Designing a binder for a glycosyltransferase fragment

How does a small protein grip a surface that mixes greasy side chains with exposed backbone eager for hydrogen bonds? That is the problem posed by this portion of a family 2 glycosyltransferase from Avibacterium paragallinarum.

Target sequence: MKFSIIIPFYQAEHHILVSLTSCLNQTYQNFEAIFIDDGSTDNTSSIIESYMVSEPRIKLFKHPKNMGTFWARKTGIEAATGEYILFFRFR

Starting binder: EEPEKEIYLYIRDEDEEEAKEEGKKIKKKIKEYFKKNGIPAEEYEIRIEEYDEENKGLVMVLRARNSRSPLELLEIIIDAVVEAEQ

Predicted starting complex, target first:
């Protein structure tokens, strides 16, 4: 069974590394981590993109502007290929 | 007092009744795993929402009022789902 972990973010350059490493440190290996950039203007997406070079389980989707949690979930569900989808908001 | 943490589990299944049965099983297993990991029932709530006909899935919402990081909750939830579905 496959899990899709959906992580929406906005302006998260100081927190996103924790979310990335959390997904990668899961003992259950059959997952994809789908990051949804909700219109960030900081370095968050660049950090994620650097990990995507060597980690195919990480995916990134970008919104043209901040559209809010509802639309981020919709984007994540549409992109997800897992039988189970988990949404997290890290604070 | 920590703010509530919200985690949504979406169970894909084109058969609404099978999705509901899976949801019940998974909810029970999550409760077992939370108890096993020292999270008392008073510190969380699990709600199963109505079946989503548009996206063909069942939504389970977990709200937790404890000091566990979302990371720790993710690990526990994944382990519970895997065990429930073997």
């Amino acid at each position: 069974m496959k899990f899709s972990i959906i992580i929406p973010f906005y302006q998260a350059e100081h927190h996103i590394l924790v979310s990335l490493t959390s997904c990668l440190n899961q003992t259950y290996q059959n997952f994809e981590a789908i990051f949804i950039d909700d219109g960030s203007t900081d370095n968050t997406s660049s950090i994620i993109e650097s990990y995507m070079v060597s980690e195919p389980r990480i995916k990134l989707f970008k919104h043209p502007k901040n559209m809010g949690t509802f639309w981020a979930r919709k984007t994540g569900i549409e992109a997800a290929t897992g039988e189970y989808i988990l949404f997290f908001r890290f604070r | 007092e920590e703010p509530e943490k919200e985690i949504y589990l979406y169970i894909r299944d084109e058969d609404e009744e099978e999705a509901k049965e899976e949801g019940k099983k998974i909810k029970k297993k999550i409760k077992e795993y939370f108890k096993k990991n020292g999270i008392p029932a008073e510190e969380y709530e699990i709600r199963i929402e109505e079946y989503d006909e548009e996206n063909k899935g069942l939504v389970m919402v977990l709200r937790a009022r404890n000091s566990r990081s979302p990371l720790e909750l993710l690990e526990i939830i994944i382990d519970a789902v895997v065990e429930a579905e073997q």

The 86-residue binder lays its first strand alongside a target strand and its second helix across the neighbouring nonpolar surface. All structures and binding outcomes here come from computation, not experiment. Every mutation is in the binder, and each mutant is compared with the parent, the best design so far.

Binder R12, on the first strand, hydrogen-bonds to the backbone of target I77, A80, G82 and E83. Does R12S damage binding?

Prediction: It does; binding suffers. Serine keeps no lasting contact, probably because it is too short to reach those backbone groups.

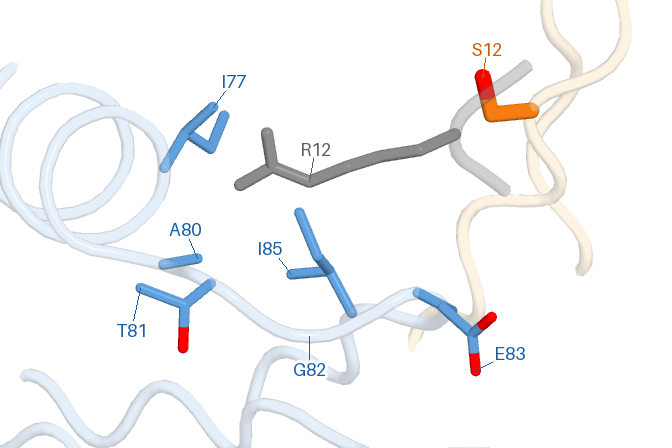
R12S beside target I77, A80, G82 and E83, with the old side chain gray, the new one orange and target residues blue. Dashes in these pictures mark polar contacts in a single prediction; the text counts only contacts that most of the models share.

Binder Y8, on the same strand, rests against target R73 and F87, while E85, on the second helix, touches target M1 and hydrogen-bonds to Y84. How should Y8G with E85L rank?

Prediction: Level with the parent, which stays. Glycine retains a backbone hydrogen bond to target F87, and leucine touches M1 and Y84. Neither original side chain seems essential.

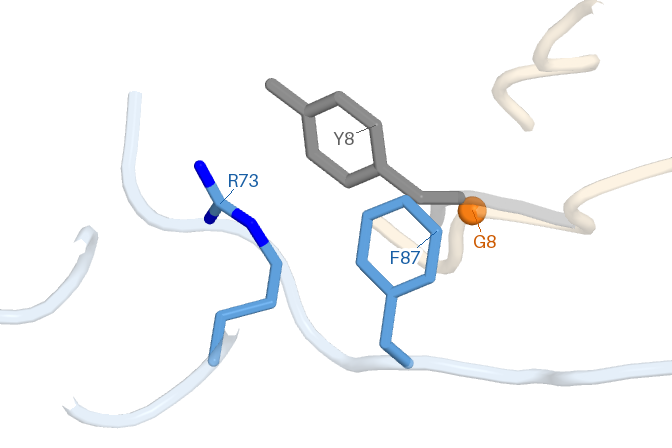
Y8G with target R73 and F87.

On the second helix, L74 meets target I5, Q26 and F88, and E75 grazes Q26. How does L74V with E75N stack up?

Prediction: Ahead, making it the new parent. Valine contacts target I5 and L86, while asparagine lies against Q26 and hydrogen-bonds to the S22 backbone. Shorter side chains may seat the helix better, though their contributions cannot be separated.

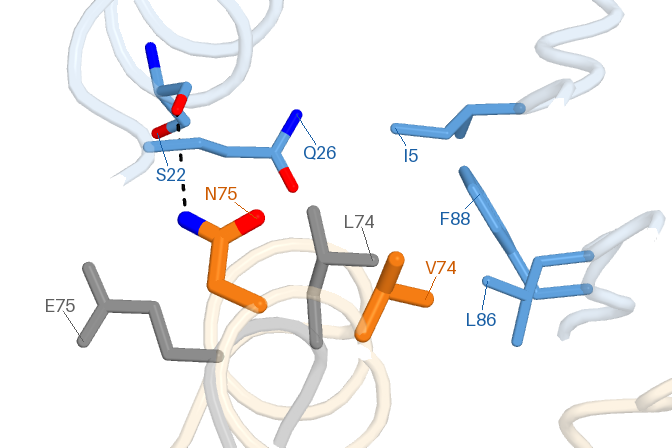
L74V and E75N with target I5, S22, Q26, L86 and F88.

Binder Y8 now touches target F87, and E85 touches M1. Does Y8R with E85I outperform the parent?

Prediction: No, they perform alike, and the parent stays. Arginine keeps the backbone bond to target F87 but approaches the like-charged R73; isoleucine meets M1 and Y84. Both positions again look tolerant.

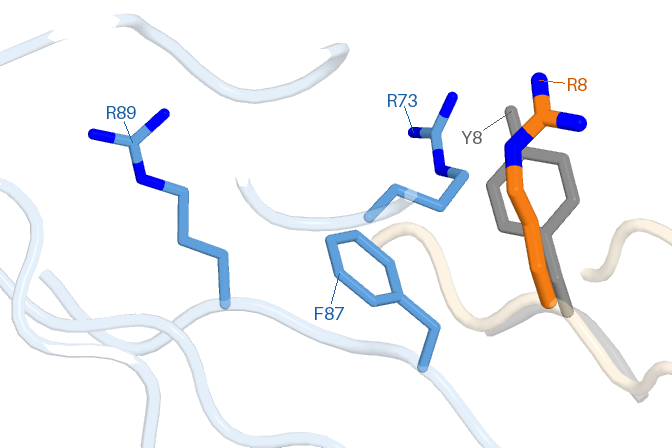
Y8R with target R73, F87 and R89.

Binder E6, just before the first strand, forms salt bridges with target R89 and R91, while the terminal Q86 has no lasting contact. Does E6P with Q86S damage binding?

Prediction: It doesn't; binding improves, and both mutations carry forward. The salt bridges vanish, proline only brushes target F87, F88 and R89, and serine stays unengaged. The contacts do not explain the gain, though proline might stiffen the loop.

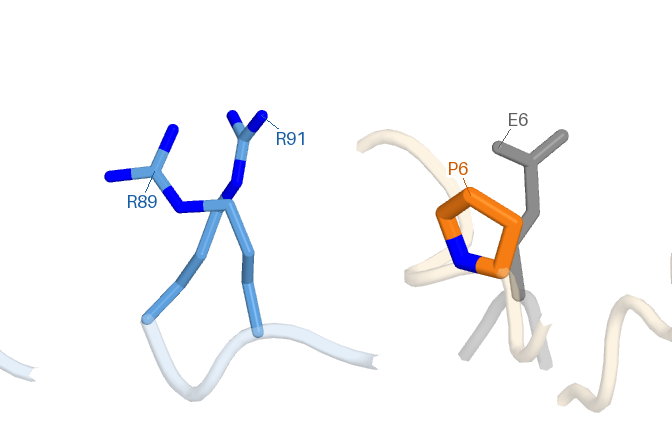
E6P with target R89 and R91.

Binder R12 bonds to the backbone of target A80, G82 and E83, V74 touches F88, and N75 touches Q26. Where should the combination of R12Q, V74M and N75E rank?

Prediction: Far below the parent. Glutamine loses the bond to target A80, methionine reaches I5, Q26 and F88, and glutamate merely skims Q26. Losing arginine plausibly contributes, but any of the three could share the blame.

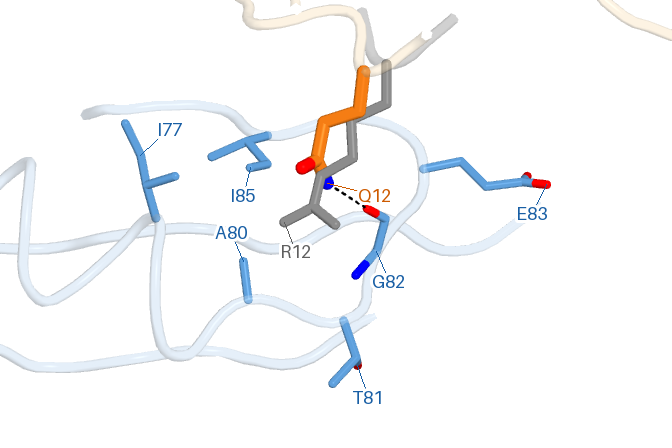
R12Q with target A80, G82, E83 and I85.

Binder K5, in the opening loop, hardly reaches target R89. How does K5H stack up?

Prediction: Roughly level, so it is not kept. Histidine leans on target R91, a peripheral contact that seems to add little.

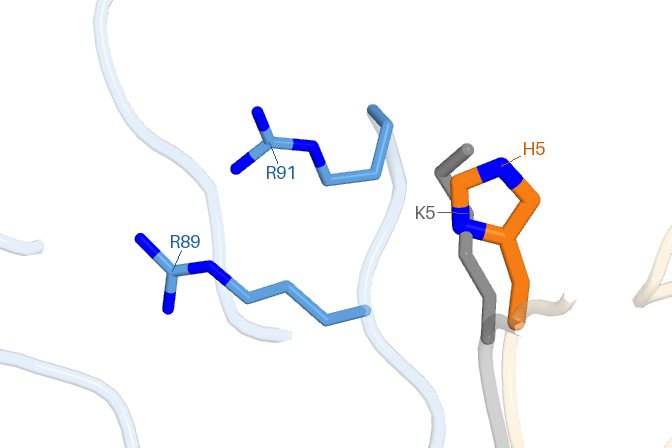
K5H with target R89 and R91.

In this parent, binder E85 touches target M1 and hydrogen-bonds to Y84. Does E85K outperform it?

Prediction: No, it underperforms. Lysine keeps only the contact with target M1. Leucine and isoleucine were tolerated here in paired mutants, so the positive charge is a likelier culprit than the lost bond.

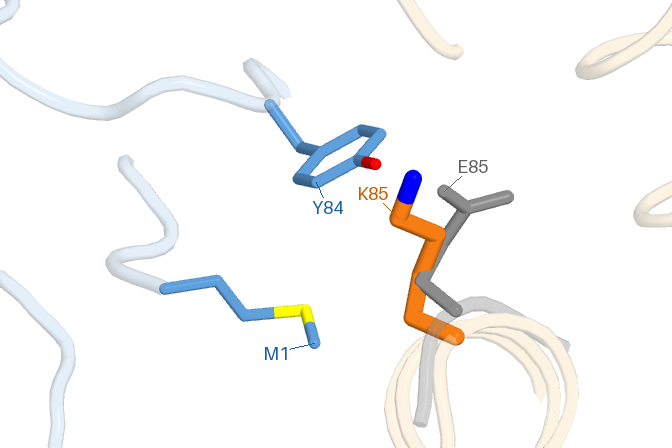
E85K with target M1 and Y84.

Binder K5 grazes target R89; on the second helix, L71 contacts target S19, S22, F88 and F90, and D79 brushes T27 and Y28. Do K5H, L71F and D79N together damage binding?

Prediction: They don't; binding improves, and all three join the parent. Phenylalanine keeps leucine's partners and adds target I7 and C23, plus a backbone hydrogen bond to Q26. Binder N79 bonds to target T27, N75 now bonds to Q26 and T27, and H5 touches R89 and R91. Since K5H alone changed little, the gain probably comes from fuller packing at 71, the polar network around 79, or both.

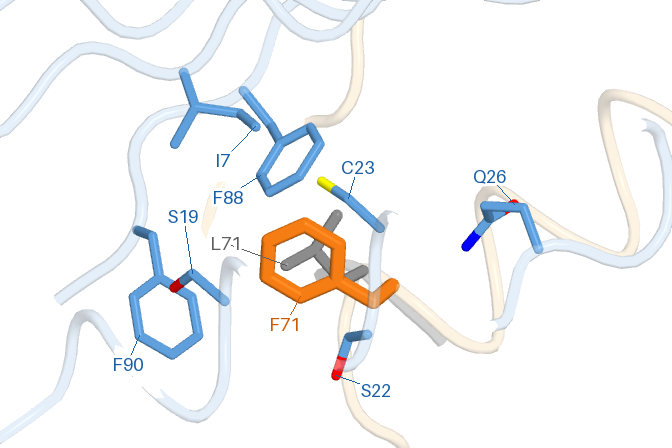
L71F with target I7, S19, S22, C23, F88 and F90.

Binder F71 occupies that pocket, and V82, farther along the helix, meets target F3 and Y28. How should F71Q with V82E rank?

Prediction: Far below the parent. Glutamine hydrogen-bonds to target S19 but abandons I7, C23, F88 and F90, while glutamate loses F3. One new bond apparently cannot repay so much lost nonpolar contact.

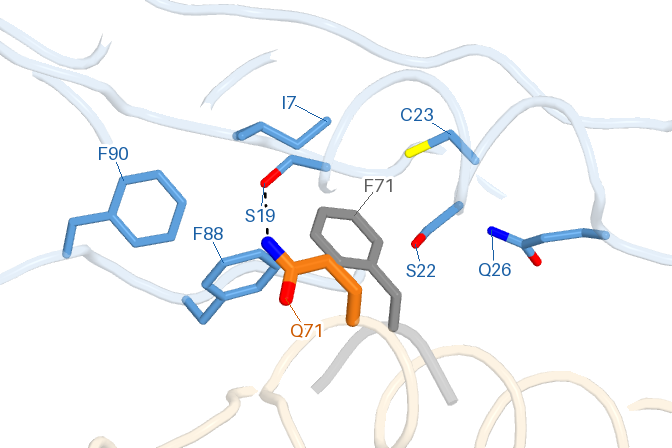
F71Q with target I7, S19, S22, C23, F88 and F90.

Binder Y8 lies against target F87, and R12 bonds to the A80 backbone. How does Y8D with R12K stack up?

Prediction: Behind the parent. Aspartate gains salt bridges to target R73 and R89, but lysine only skims E83. Given the tolerance at position 8, lysine is the likelier cause, suggesting that positive charge alone cannot replace arginine.

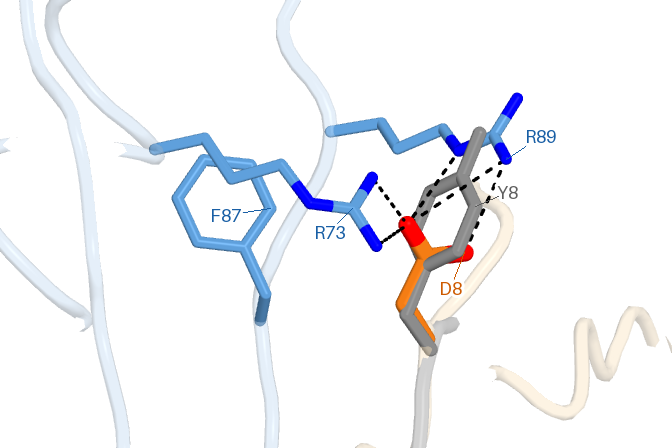
Y8D with target R73, F87 and R89.

Binder N79 hydrogen-bonds to target T27. Does N79F outperform the parent?

Prediction: No, it underperforms. The ring touches target T27 without bonding to it, and binder N75 loses its backbone bond to Q26. This edge seems to prefer a small polar partner.

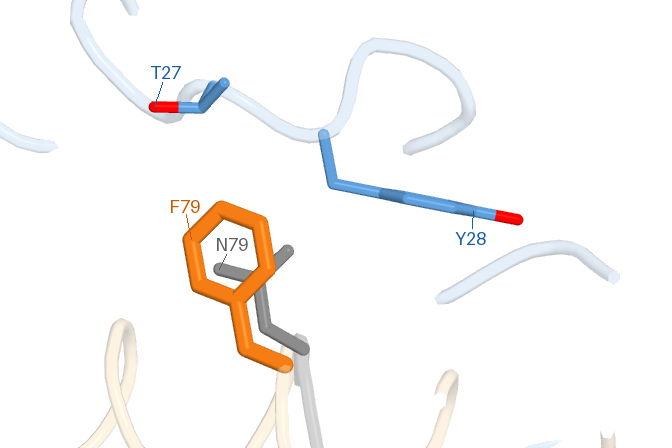
N79F with target T27 and Y28.

Binder R12 still bonds to the backbone of target A80. Does R12Y damage binding?

Prediction: It does; binding weakens. Tyrosine finds no lasting contact. Bulk is apparently no substitute for a flexible chain tipped with several hydrogen-bond donors.

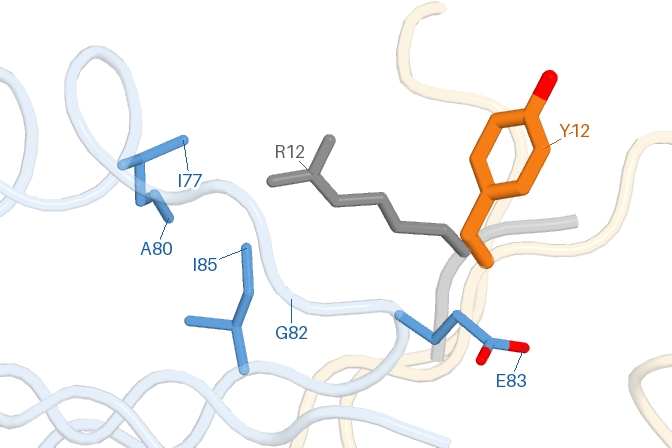
R12Y with target I77, A80, G82 and E83.

Binder G57, on the third strand, makes no persistent contact with the target. Where should G57L rank?

Prediction: Above the parent, which it replaces. Leucine reaches target I77 and I85, probably covering nonpolar surface that glycine left open. As the only mutation, it earns the credit.

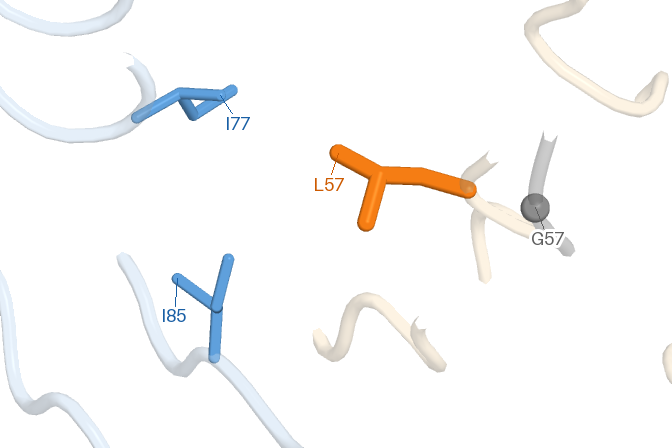
G57L with target I77 and I85.

Binder E2, in the opening loop, and Y44, on the second strand, are unengaged, whereas N75 hydrogen-bonds to target Q26 and T27. How does the combination of E2L, Y44F and N75D stack up?

Prediction: Roughly level, so the parent stays. Binder L2 and F44 remain out of contact. Aspartate preserves the hydrogen bonds, presumably because it matches asparagine's size.

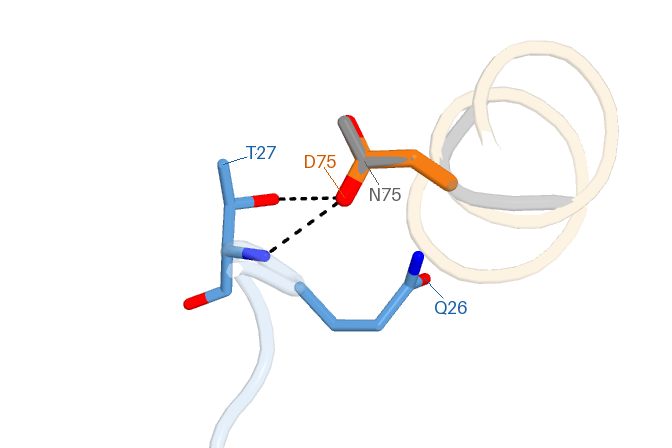
N75D with target Q26 and T27.

Binder I7, on the first strand, touches target F88, and N75 holds Q26 and T27. Does I7F with N75Q outperform the parent?

Prediction: No, it underperforms. Phenylalanine still meets target F88, but glutamine only grazes N25, Q26 and T27. Its extra carbon may spoil the bonding geometry, though I7F could also contribute.

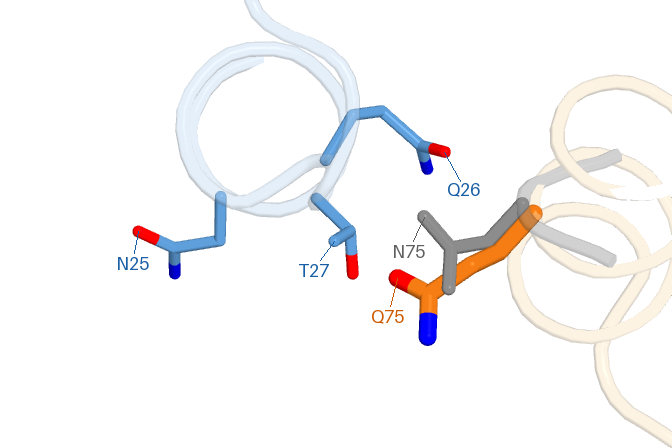
N75Q with target N25, Q26 and T27.

On the second helix, I78 nestles among target F3, I5, Y28 and L86, and V81 meets F3 and Y84. Does I78R with V81P damage binding?

Prediction: It does; binding suffers severely. The binder shifts, arginine trades target F3, Y28 and L86 for S22 and Q26, and proline just brushes Y28. Charge in a greasy patch and proline within a helix are both plausible causes.

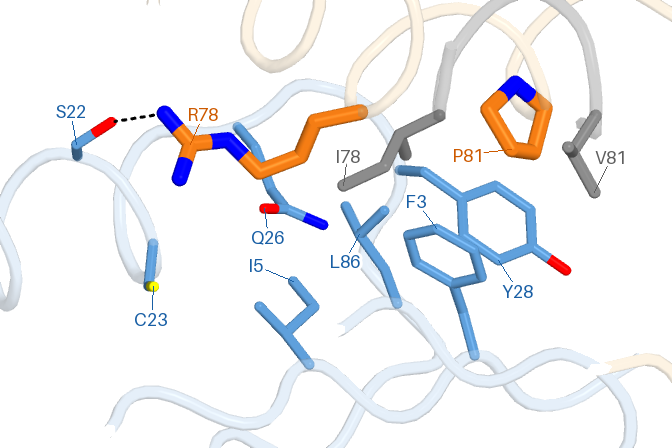
I78R and V81P with target F3, I5, S22, Q26, Y28 and L86, the old binder overlaid on the new pose.

Binder I26, on the first helix, skims target Y84, while N75 bonds to Q26 and T27. How should I26V with N75M rank?

Prediction: Below the parent. Valine is out of contact, and methionine touches target Q26 with none of asparagine's hydrogen bonds. Their loss is the likelier cause, though it is not isolated.

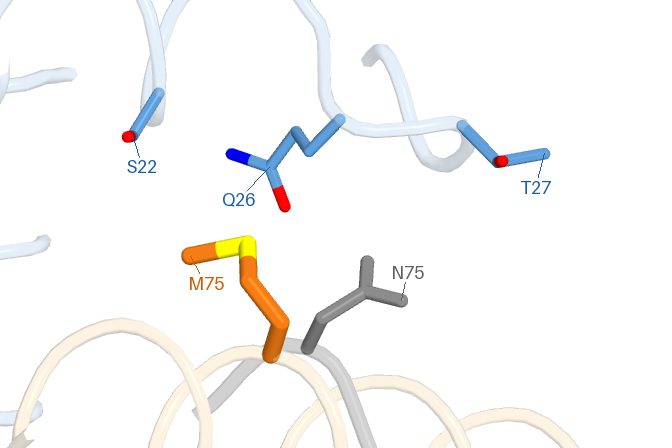
N75M with target S22, Q26 and T27.

The best design overall is therefore the G57L mutant, which also carries K5H, E6P, L71F, L74V, E75N, D79N and Q86S. It is predicted to bind far better than the starting design, with a confidently modelled interface.

Final binder: EEPEHPIYLYIRDEDEEEAKEEGKKIKKKIKEYFKKNGIPAEEYEIRIEEYDEENKLLVMVLRARNSRSPFELVNIIINAVVEAES

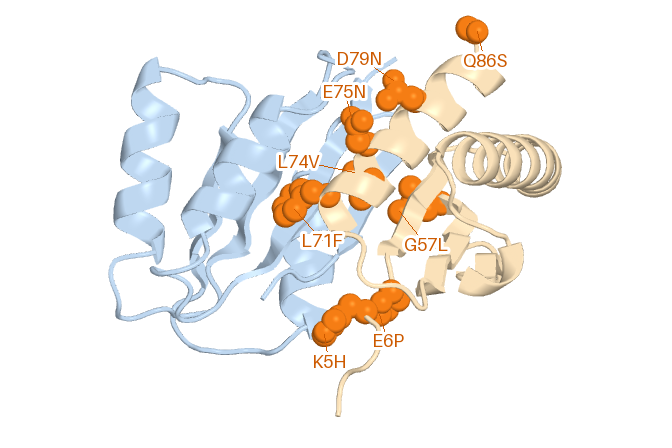
The final complex, with the target pale blue, the binder pale orange and side chains that differ from the start as orange spheres.

So what does this target want? The predictions favor a binder strand whose positions 8, 10 and 12 pair with the backbone of target F87, I85 and E83. The side chain at 8 can vary, but 12 is best left as arginine, reaching the backbone of target A80 and G82. Beside the strand, leucine at 57 covers target I77 and I85.

Along the helix, they favor phenylalanine at 71 for the pocket by target I7, F88 and F90, and aliphatic side chains at 74, 78, 81 and 82 for the surface around target F3, Y28 and L86. Target Q26 and T27 suit short polar partners: asparagine or aspartate at binder 75, and asparagine at 79.

The predictions argue against polar or charged replacements in the nonpolar core, proline within the helix, longer or greasier side chains at 75 and 79, and lysine at 85, although several of these warnings rest on combined mutations. Salt bridges to the target's arginines appear dispensable.